User: The site on this target, a GAF domain-containing protein, mixes small nonpolar side chains, charged residues and exposed backbone, much of it in loops. How does a helical minibinder hold on to a surface like that?

Target: MAEETPDLRGIPKAEAYQALLASVNATLEGIDDPIAAMATMAALLHHGFGHLWTGFYRLASPGLLRVGPYQGTLGCLEIRVGKGVCGAAASERRTVIVADVHAFPGHITCDARSRSEIVVPVFGPDGDLLAVLDIDADQPAAFDEEDRAGLERLVAWFAERRHEASAQR

Starting binder: RSEALEEYLENIREALEKYLEDKDDLGELERKKEMFVNQYAENFILYDPESKGQREEIKEAIREVFEEVLEENQ

Predicted structure:
């Protein structure tokens, strides 16, 4: 039952991400639309963990990220690759964890309440960058290596050709 | 050390002092110190990749800022 989904905030992060991944895989069975997947992941992450903002920035052109599906208040619409936390994760093609955004060199403030952030690059089947997943918390140091591991496993969905699920049934 | 690292350490000090002015939660800051240190160090290396070989030195410099702020706020 949807109303009986475990409270992800009250359990160890590894278990929370396992439960989240199971929910995502079940919900997306038979779905190969990346927009639907991004929207589903953002919704499940946001409501499961209760962070300030959860969403994707899609690579709109080689130097530009543009907001995609998200949960939370209105954020930045566009971010240049190489700028801010999202831009750094995109340009370096690796997860960036920020304990306090106020100390991050070149931080771009989209919501003044944001204190900590994790940004995870999203790759397609050929290794191309498609997007970044961005999660902001209103508390410092909300994210750690368990979040990195869980979120990287989650967005691996986009790199796996298996999302052509009808061929694999 | 580089001017970039010295500027970064001052930014960390300011952020920690602001954190304590706003939240006044010394216990959480002490408990999570090493996590903060690791994350701040990786953020600097992301900003200045040539500093990668100095990771432990960067961490120690950040720890010193942390200890100074914690001591000043009792």
């Amino acid at each position: 039952m949807a109303e009986e989904t475990p409270d992800l905030r009250g359990i160890p992060k590894a278990e929370a991400y396992q439960a989240l991944l199971a929910s995502v895989n079940a919900t997306l069975e038979g779905i190969d639309d990346p927009i639907a997947a991004m929207a589903t992941m953002a919704a499940l992450l946001h409501h499961g963990f209760g962070h300030l903002w959860t969403g994707f920035y899609r690579l709109a052109s080689p130097g530009l990220l543009r907001v995609g599906p998200y949960q939370g208040t209105l954020g930045c619409l566009e971010i240049r690759v190489g700028k801010g936390v999202c831009g750094a994760a995109a340009s370096e093609r690796r997860t960036v964890i920020v304990a306090d955004v106020h100390a991050f060199p070149g931080h771009i403030t989209c919501d003044a309440r944001s204190r900590s952030e994790i940004v995870v690059p999203v790759f397609g089947p050929d290794g191309d960058l498609l997007a970044v997943l961005d999660i902001d918390a209103d508390q410092p140091a909300a994210f750690d290596e368990e979040d990195r591991a869980g979120l990287e496993r989650l967005v691996a969905w986009f790199a796996e050709r298996r999302h052509e699920a009808s061929a694999q049934r | 050390r580089s001017e970039a690292l010295e500027e970064y350490l001052e930014n960390i000090r300011e952020a920690l002092e602001k954190y304590l002015e706003d939240k006044d939660d010394l216990g959480e800051l002490e408990r999570k110190k090493e996590m903060f240190v690791n994350q701040y160090a990786e953020n600097f290396i992301l900003y200045d990749p040539e500093s990668k070989g100095q990771r432990e030195e960067i961490k120690e410099a950040i720890r010193e800022v942390f200890e100074e702020v914690l001591e000043e706020n009792q």

Expert: It has to cover the nonpolar patches while satisfying any polar groups it hides from water. Every binding verdict here is a prediction from a modelled interface, so structures and outcomes alike are computed rather than measured.

The binder's second helix makes most of the starting contacts, including hydrogen bonds from its Gln39 and Asn43 to the target's backbone, and the first helix supplies the rest. Each trial is compared with the best design so far, the parent sequence.

User: Do E28F and Y40F together weaken or strengthen the binder's grip?

Expert: They strengthen the predicted grip greatly. Both sit on the second helix. The binder's Glu28 has no steady target contact, whereas Phe28 rests against the target's Pro140. Phe40 keeps the tyrosine's contacts with target Asp100 and Ala103 and adds Ala99.

Two polar links disappear: the salt bridge from binder Asp22 to target Arg115, and the hydrogen bond from binder Lys32 to the backbone of target Ala141. The added nonpolar contact probably outweighs them, though neither swap can be credited alone. Both enter the parent sequence.

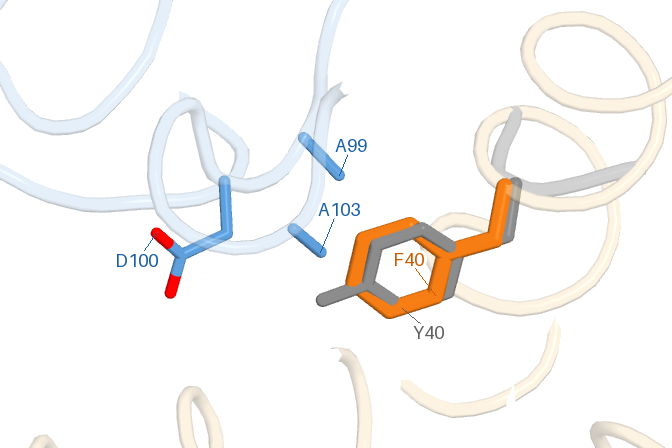
Y40F is shown with the old side chain in gray, the new one in orange, and target Ala99, Asp100 and Ala103 in blue. These views use one predicted model apiece and draw its polar contacts as dashes; the text follows the consensus of the predictions, so the two can differ.

User: I'm deciding whether to order the variant with Y19F and F28A. Does it bind better or worse than the parent sequence?

Expert: Far worse; predicted binding drops, and neither swap is kept. In the parent, binder Tyr19 on the first helix and Phe28 on the second both lie against target Pro140. The variant loses a hydroxyl from one and the whole ring from the other, and cannot be placed reliably on the target. Uncovering the proline is a plausible cause.

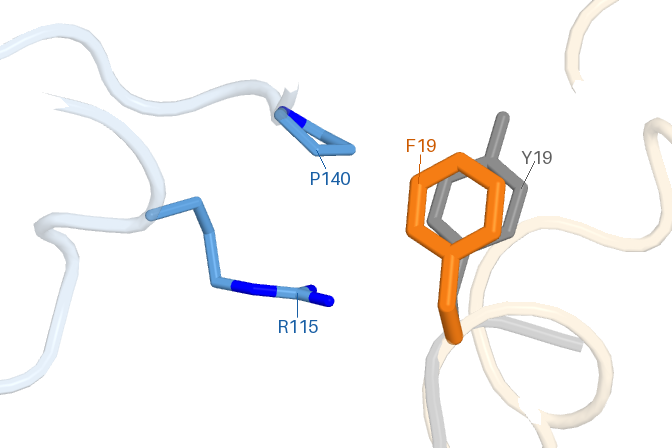
Y19F is overlaid on the parent's pose, beside target Arg115 and Pro140.

User: Is complex formation favoured or disfavoured by F28M?

Expert: Strongly disfavoured, in the prediction. The binder's Phe28 covers target Pro140, but with methionine no dependable bound arrangement emerges. Since methionine is also nonpolar, this suggests that shape matters: a flat aromatic face can stack on a proline ring in a way a flexible chain cannot. Phe28 stays.

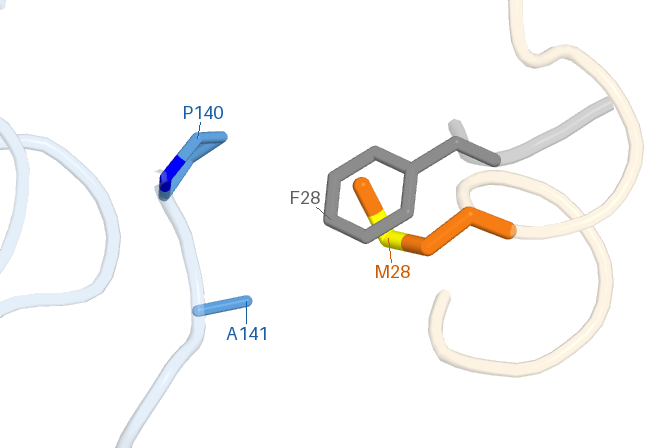
F28M appears with target Pro140 and Ala141.

User: Does Y19Q represent an improvement in binding?

Expert: No, a large predicted regression, so the binder keeps Tyr19. Its ring also meets target Pro140, while the glutamine variant's position on the target is uncertain. Glutamine can still form hydrogen bonds, but it lacks the broad ring that this proline seems to suit.

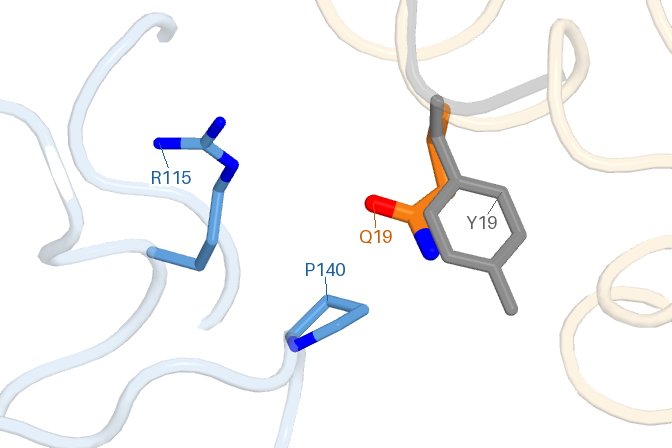
Y19Q is shown near target Arg115 and Pro140.

User: Does K32L loosen or tighten the grip?

Expert: It loosens the modelled grip considerably. The binder's Lys32, on the second helix, only grazes target Ala141, and leucine does the same. The swap removes a positive charge without gaining any packing, but the contacts do not explain so large a drop. Lys32 is retained.

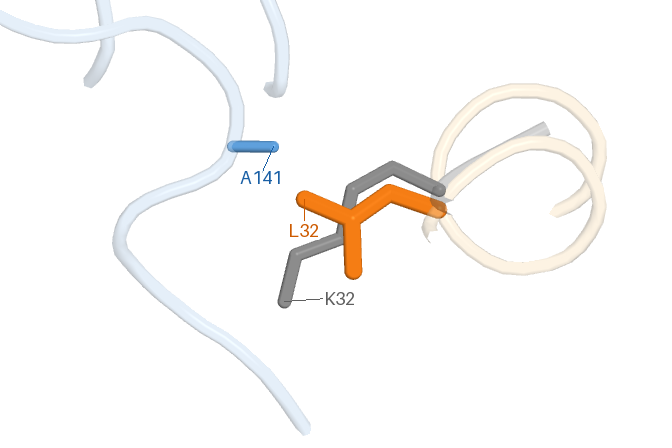
K32L is shown beside target Ala141.

User: Would a variant with K23E and L70F bind better or worse than the parent sequence?

Expert: Worse; computed binding drops, and the pair is set aside. Neither binder position, 23 on the first helix or 70 on the third, touches the target steadily before or after. The charge reversal or the bulkier ring might disturb the binder's own fold, but the interface offers no explanation.

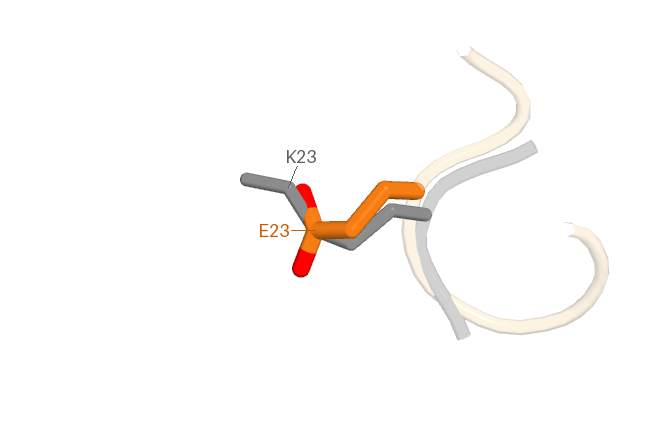
K23E is shown with no target residue close enough to draw.

User: Does L46A favour or disfavour complex formation?

Expert: It is predicted to disfavour it heavily. The binder's Leu46, far along the second helix, nestles among target Ala88, Glu92, Val96 and Phe104. The alanine variant has no convincing placement, probably because a lone methyl group cannot fill that largely nonpolar patch. Leu46 stays.

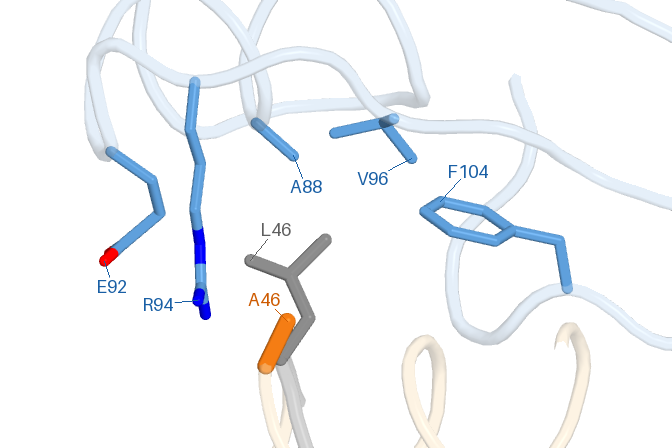
L46A is overlaid on the parent's pose, among target Ala88, Glu92, Arg94, Val96 and Phe104.

User: Are A15R and L46M together an improvement?

Expert: No, a steep regression in predicted binding, and neither carries forward. In the parent, the binder's small Ala15 on the first helix sits against target His102, and its Leu46 occupies the patch around target Val96. The variant's contacts cannot be trusted. Arginine may crowd the histidine, or methionine may fit less snugly than branched leucine, and this trial cannot separate the two.

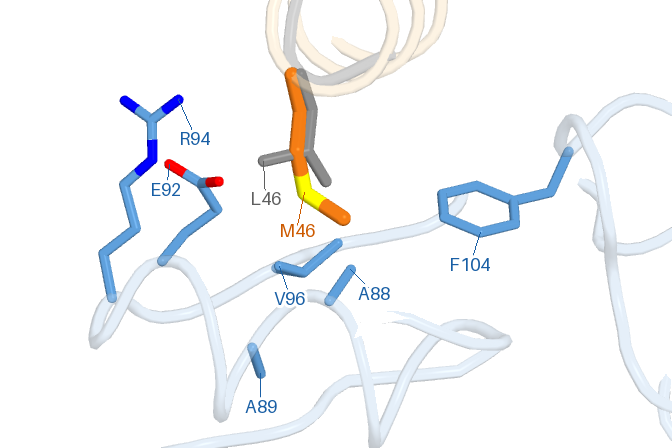
L46M is laid onto the parent's pose, with target residues including Ala88, Glu92, Val96 and Phe104.

User: What about L46M with K32V: a weaker or a stronger grip?

Expert: Much weaker, by prediction, so the parent sequence stands. Binder Lys32 only brushes target Ala141, while Leu46 is well packed, and no reliable complex emerges once both are replaced. Both variants containing Met46 fare badly, which casts suspicion on it. However, valine suits helices poorly, and replacing Lys32 alone with leucine is already costly, so either swap could be responsible.

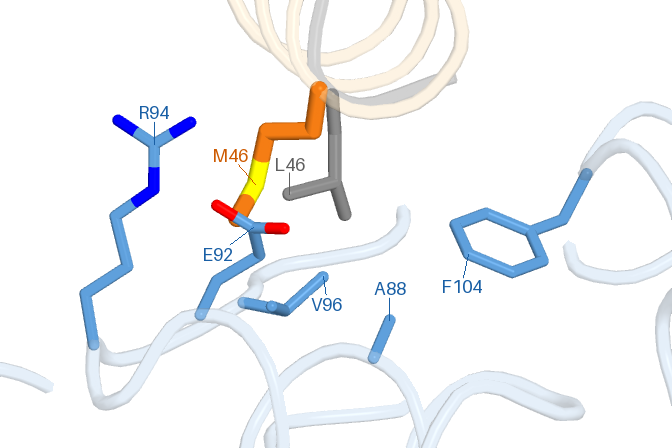
L46M is superimposed on the parent's pose, near target Ala88, Glu92, Arg94, Val96 and Phe104.

User: If I order F36Q with F40R, should I expect better or worse binding?

Expert: Expect far worse. The binder's two rings lie a turn apart on the second helix, with Phe36 against target Ala99, Pro140 and Ala141, and Phe40 against target Ala99, Asp100 and Ala103. With both replaced, the binding geometry is unresolved. Arginine could in principle pair with the aspartate, but two polar side chains are probably a poor cover for this alanine-rich surface. Neither swap is kept.

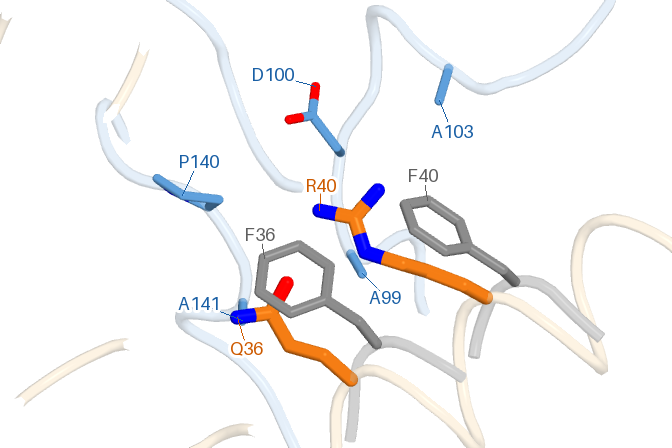
F36Q and F40R appear with target Ala99, Asp100, Ala103, Pro140 and Ala141.

User: Is the complex favoured or disfavoured by F36M?

Expert: Favoured, according to the prediction. The binder's Met36 keeps the contacts with target Ala99 and Ala141 and gives up the one with Pro140, while binder Lys32 now settles against Ala141. A flexible nonpolar chain may fit between the alanines more easily than a rigid ring, and the binder's Tyr19 and Phe28 still cover the proline. F36M joins the parent sequence.

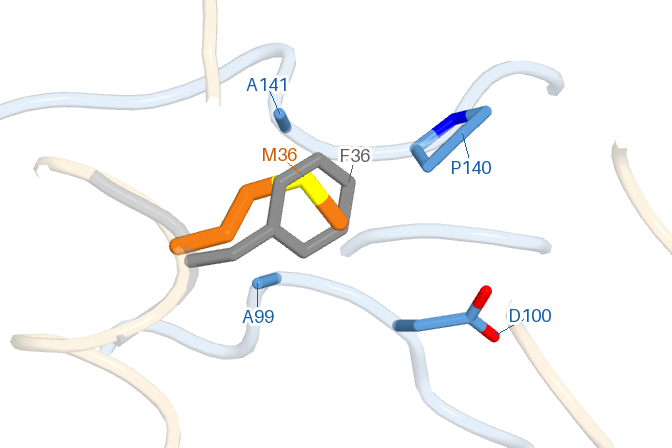
F36M is shown among target Ala99, Asp100, Pro140 and Ala141.

User: Does M36Q improve on that?

Expert: No, computed binding regresses sharply. The binder's Gln36 touches the same target residues as methionine, Ala99 and Ala141, and binder Phe28 even gains a contact with Ala141. The two side chains are similar in size, so the likely cost is polarity: an amide gives up water there, and alanine methyl groups offer no hydrogen bonds in return. Met36 stays.

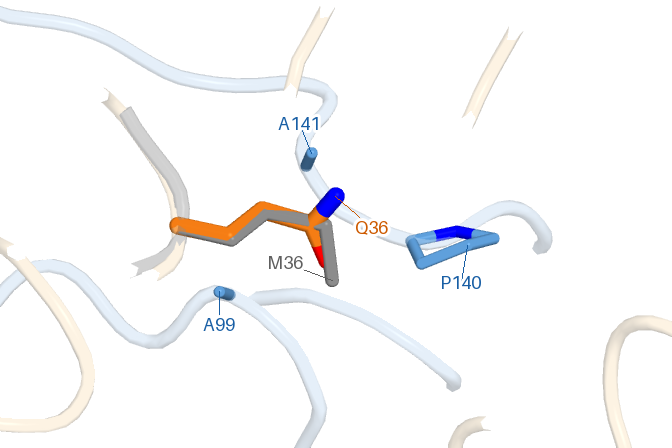
M36Q appears beside target Ala99, Pro140 and Ala141.

User: Do K32W and F40A weaken or strengthen the hold on the target?

Expert: They weaken the predicted hold severely, and both are dropped. In the parent, binder Lys32 lies against target Ala141, and binder Phe40 spans target Ala99, Asp100 and Ala103. The variant has no well-defined docking. Alanine may leave a gap where the ring sits, and tryptophan may be too bulky, but their shares of the loss are unknown.

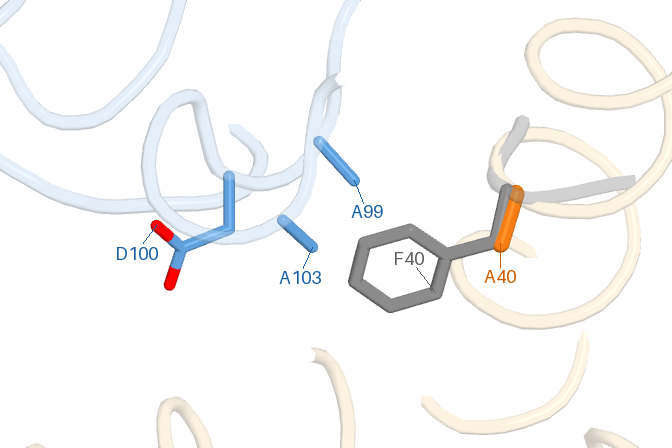
F40A is overlaid on the parent's pose, with target Ala99, Asp100 and Ala103.

User: I'm considering N11Y with M35Y. Is that better or worse than the parent sequence?

Expert: Far worse; modelled binding falls. On the binder's first helix, Asn11 skims target Ala103, and Tyr11 only skims that residue and His102. On the second, Met35 lies against target Ala141 and Asp144. Tyr35 keeps the aspartate contact, loses the alanine and forms a hydrogen bond to the backbone of target Phe143.

Meanwhile, binder Gln39 loses its hydrogen bonds to the backbone of target Ala99 and Phe143. Tyr35 may be displacing it, although Tyr11 could also contribute. Neither swap is kept.

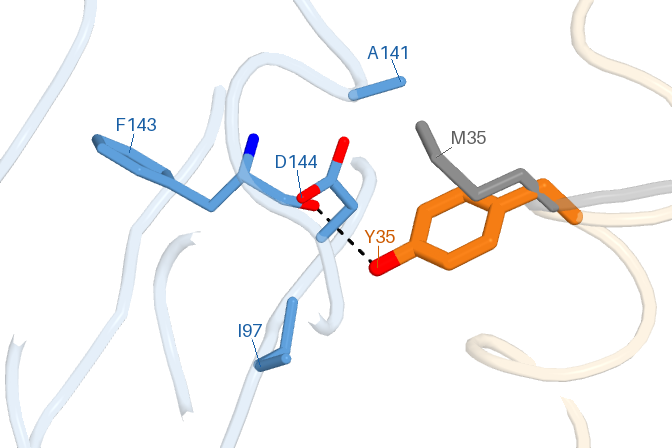
M35Y is shown with target Ile97, Ala141, Phe143 and Asp144.

User: Do I12K and A15L favour or disfavour the complex?

Expert: They are predicted to disfavour it strongly, leaving the parent sequence unchanged. On the binder's first helix, Ile12 makes only glancing contact with target Ala103, while Ala15 fits against target Asp100 and His102. Where the variant would sit is unclear. Leucine, like arginine earlier, may be too large for position 15, but neither is tested alone, and lysine at 12 could upset the binder's own packing.

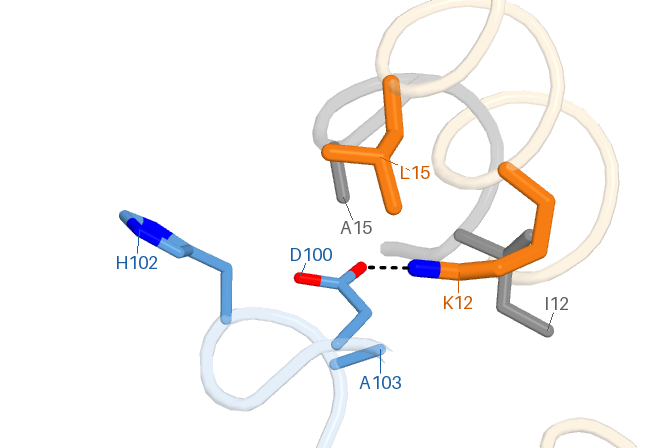
I12K and A15L appear near target Asp100, His102 and Ala103.

User: Which design comes out best overall?

Expert: The one carrying E28F, F36M and Y40F, which has a confidently modelled interface and is predicted to bind far better than the start.

Final binder: RSEALEEYLENIREALEKYLEDKDDLGFLERKKEMMVNQFAENFILYDPESKGQREEIKEAIREVFEEVLEENQ

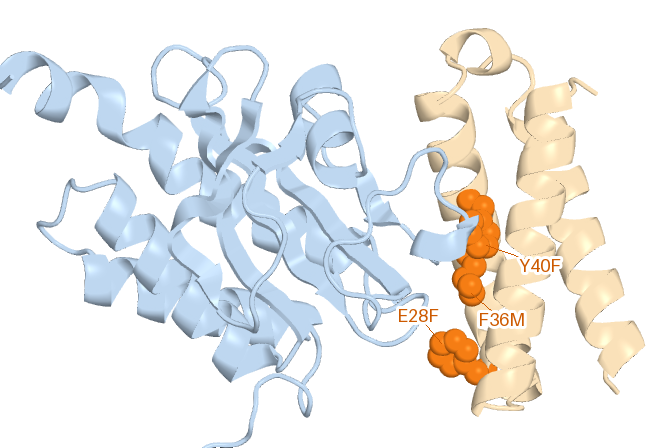
The whole final complex shows the target in pale blue and the binder in pale orange, with side chains that differ from the start as orange spheres.

User: What does this target want from a binder?

Expert: The predictions favour well-fitted nonpolar cover. On the binder, that means aromatic rings at 19 and 28 against target Pro140, methionine at 36 between target Ala99 and Ala141, phenylalanine at 40 over target Ala99 and Ala103, and leucine at 46 against target Val96 and Phe104. The binder's Gln39 and Asn43 add hydrogen bonds to the target's backbone, though neither is swapped directly.

The predictions argue against removing the binder's rings at 19 or 28, putting a polar amide at 36, shortening Leu46, or trading Lys32 for leucine. With less certainty, because the evidence comes from paired swaps, they also favour keeping position 15 small, avoiding a tiny or charged side chain at 40, and leaving Gln39 room to reach the target's backbone.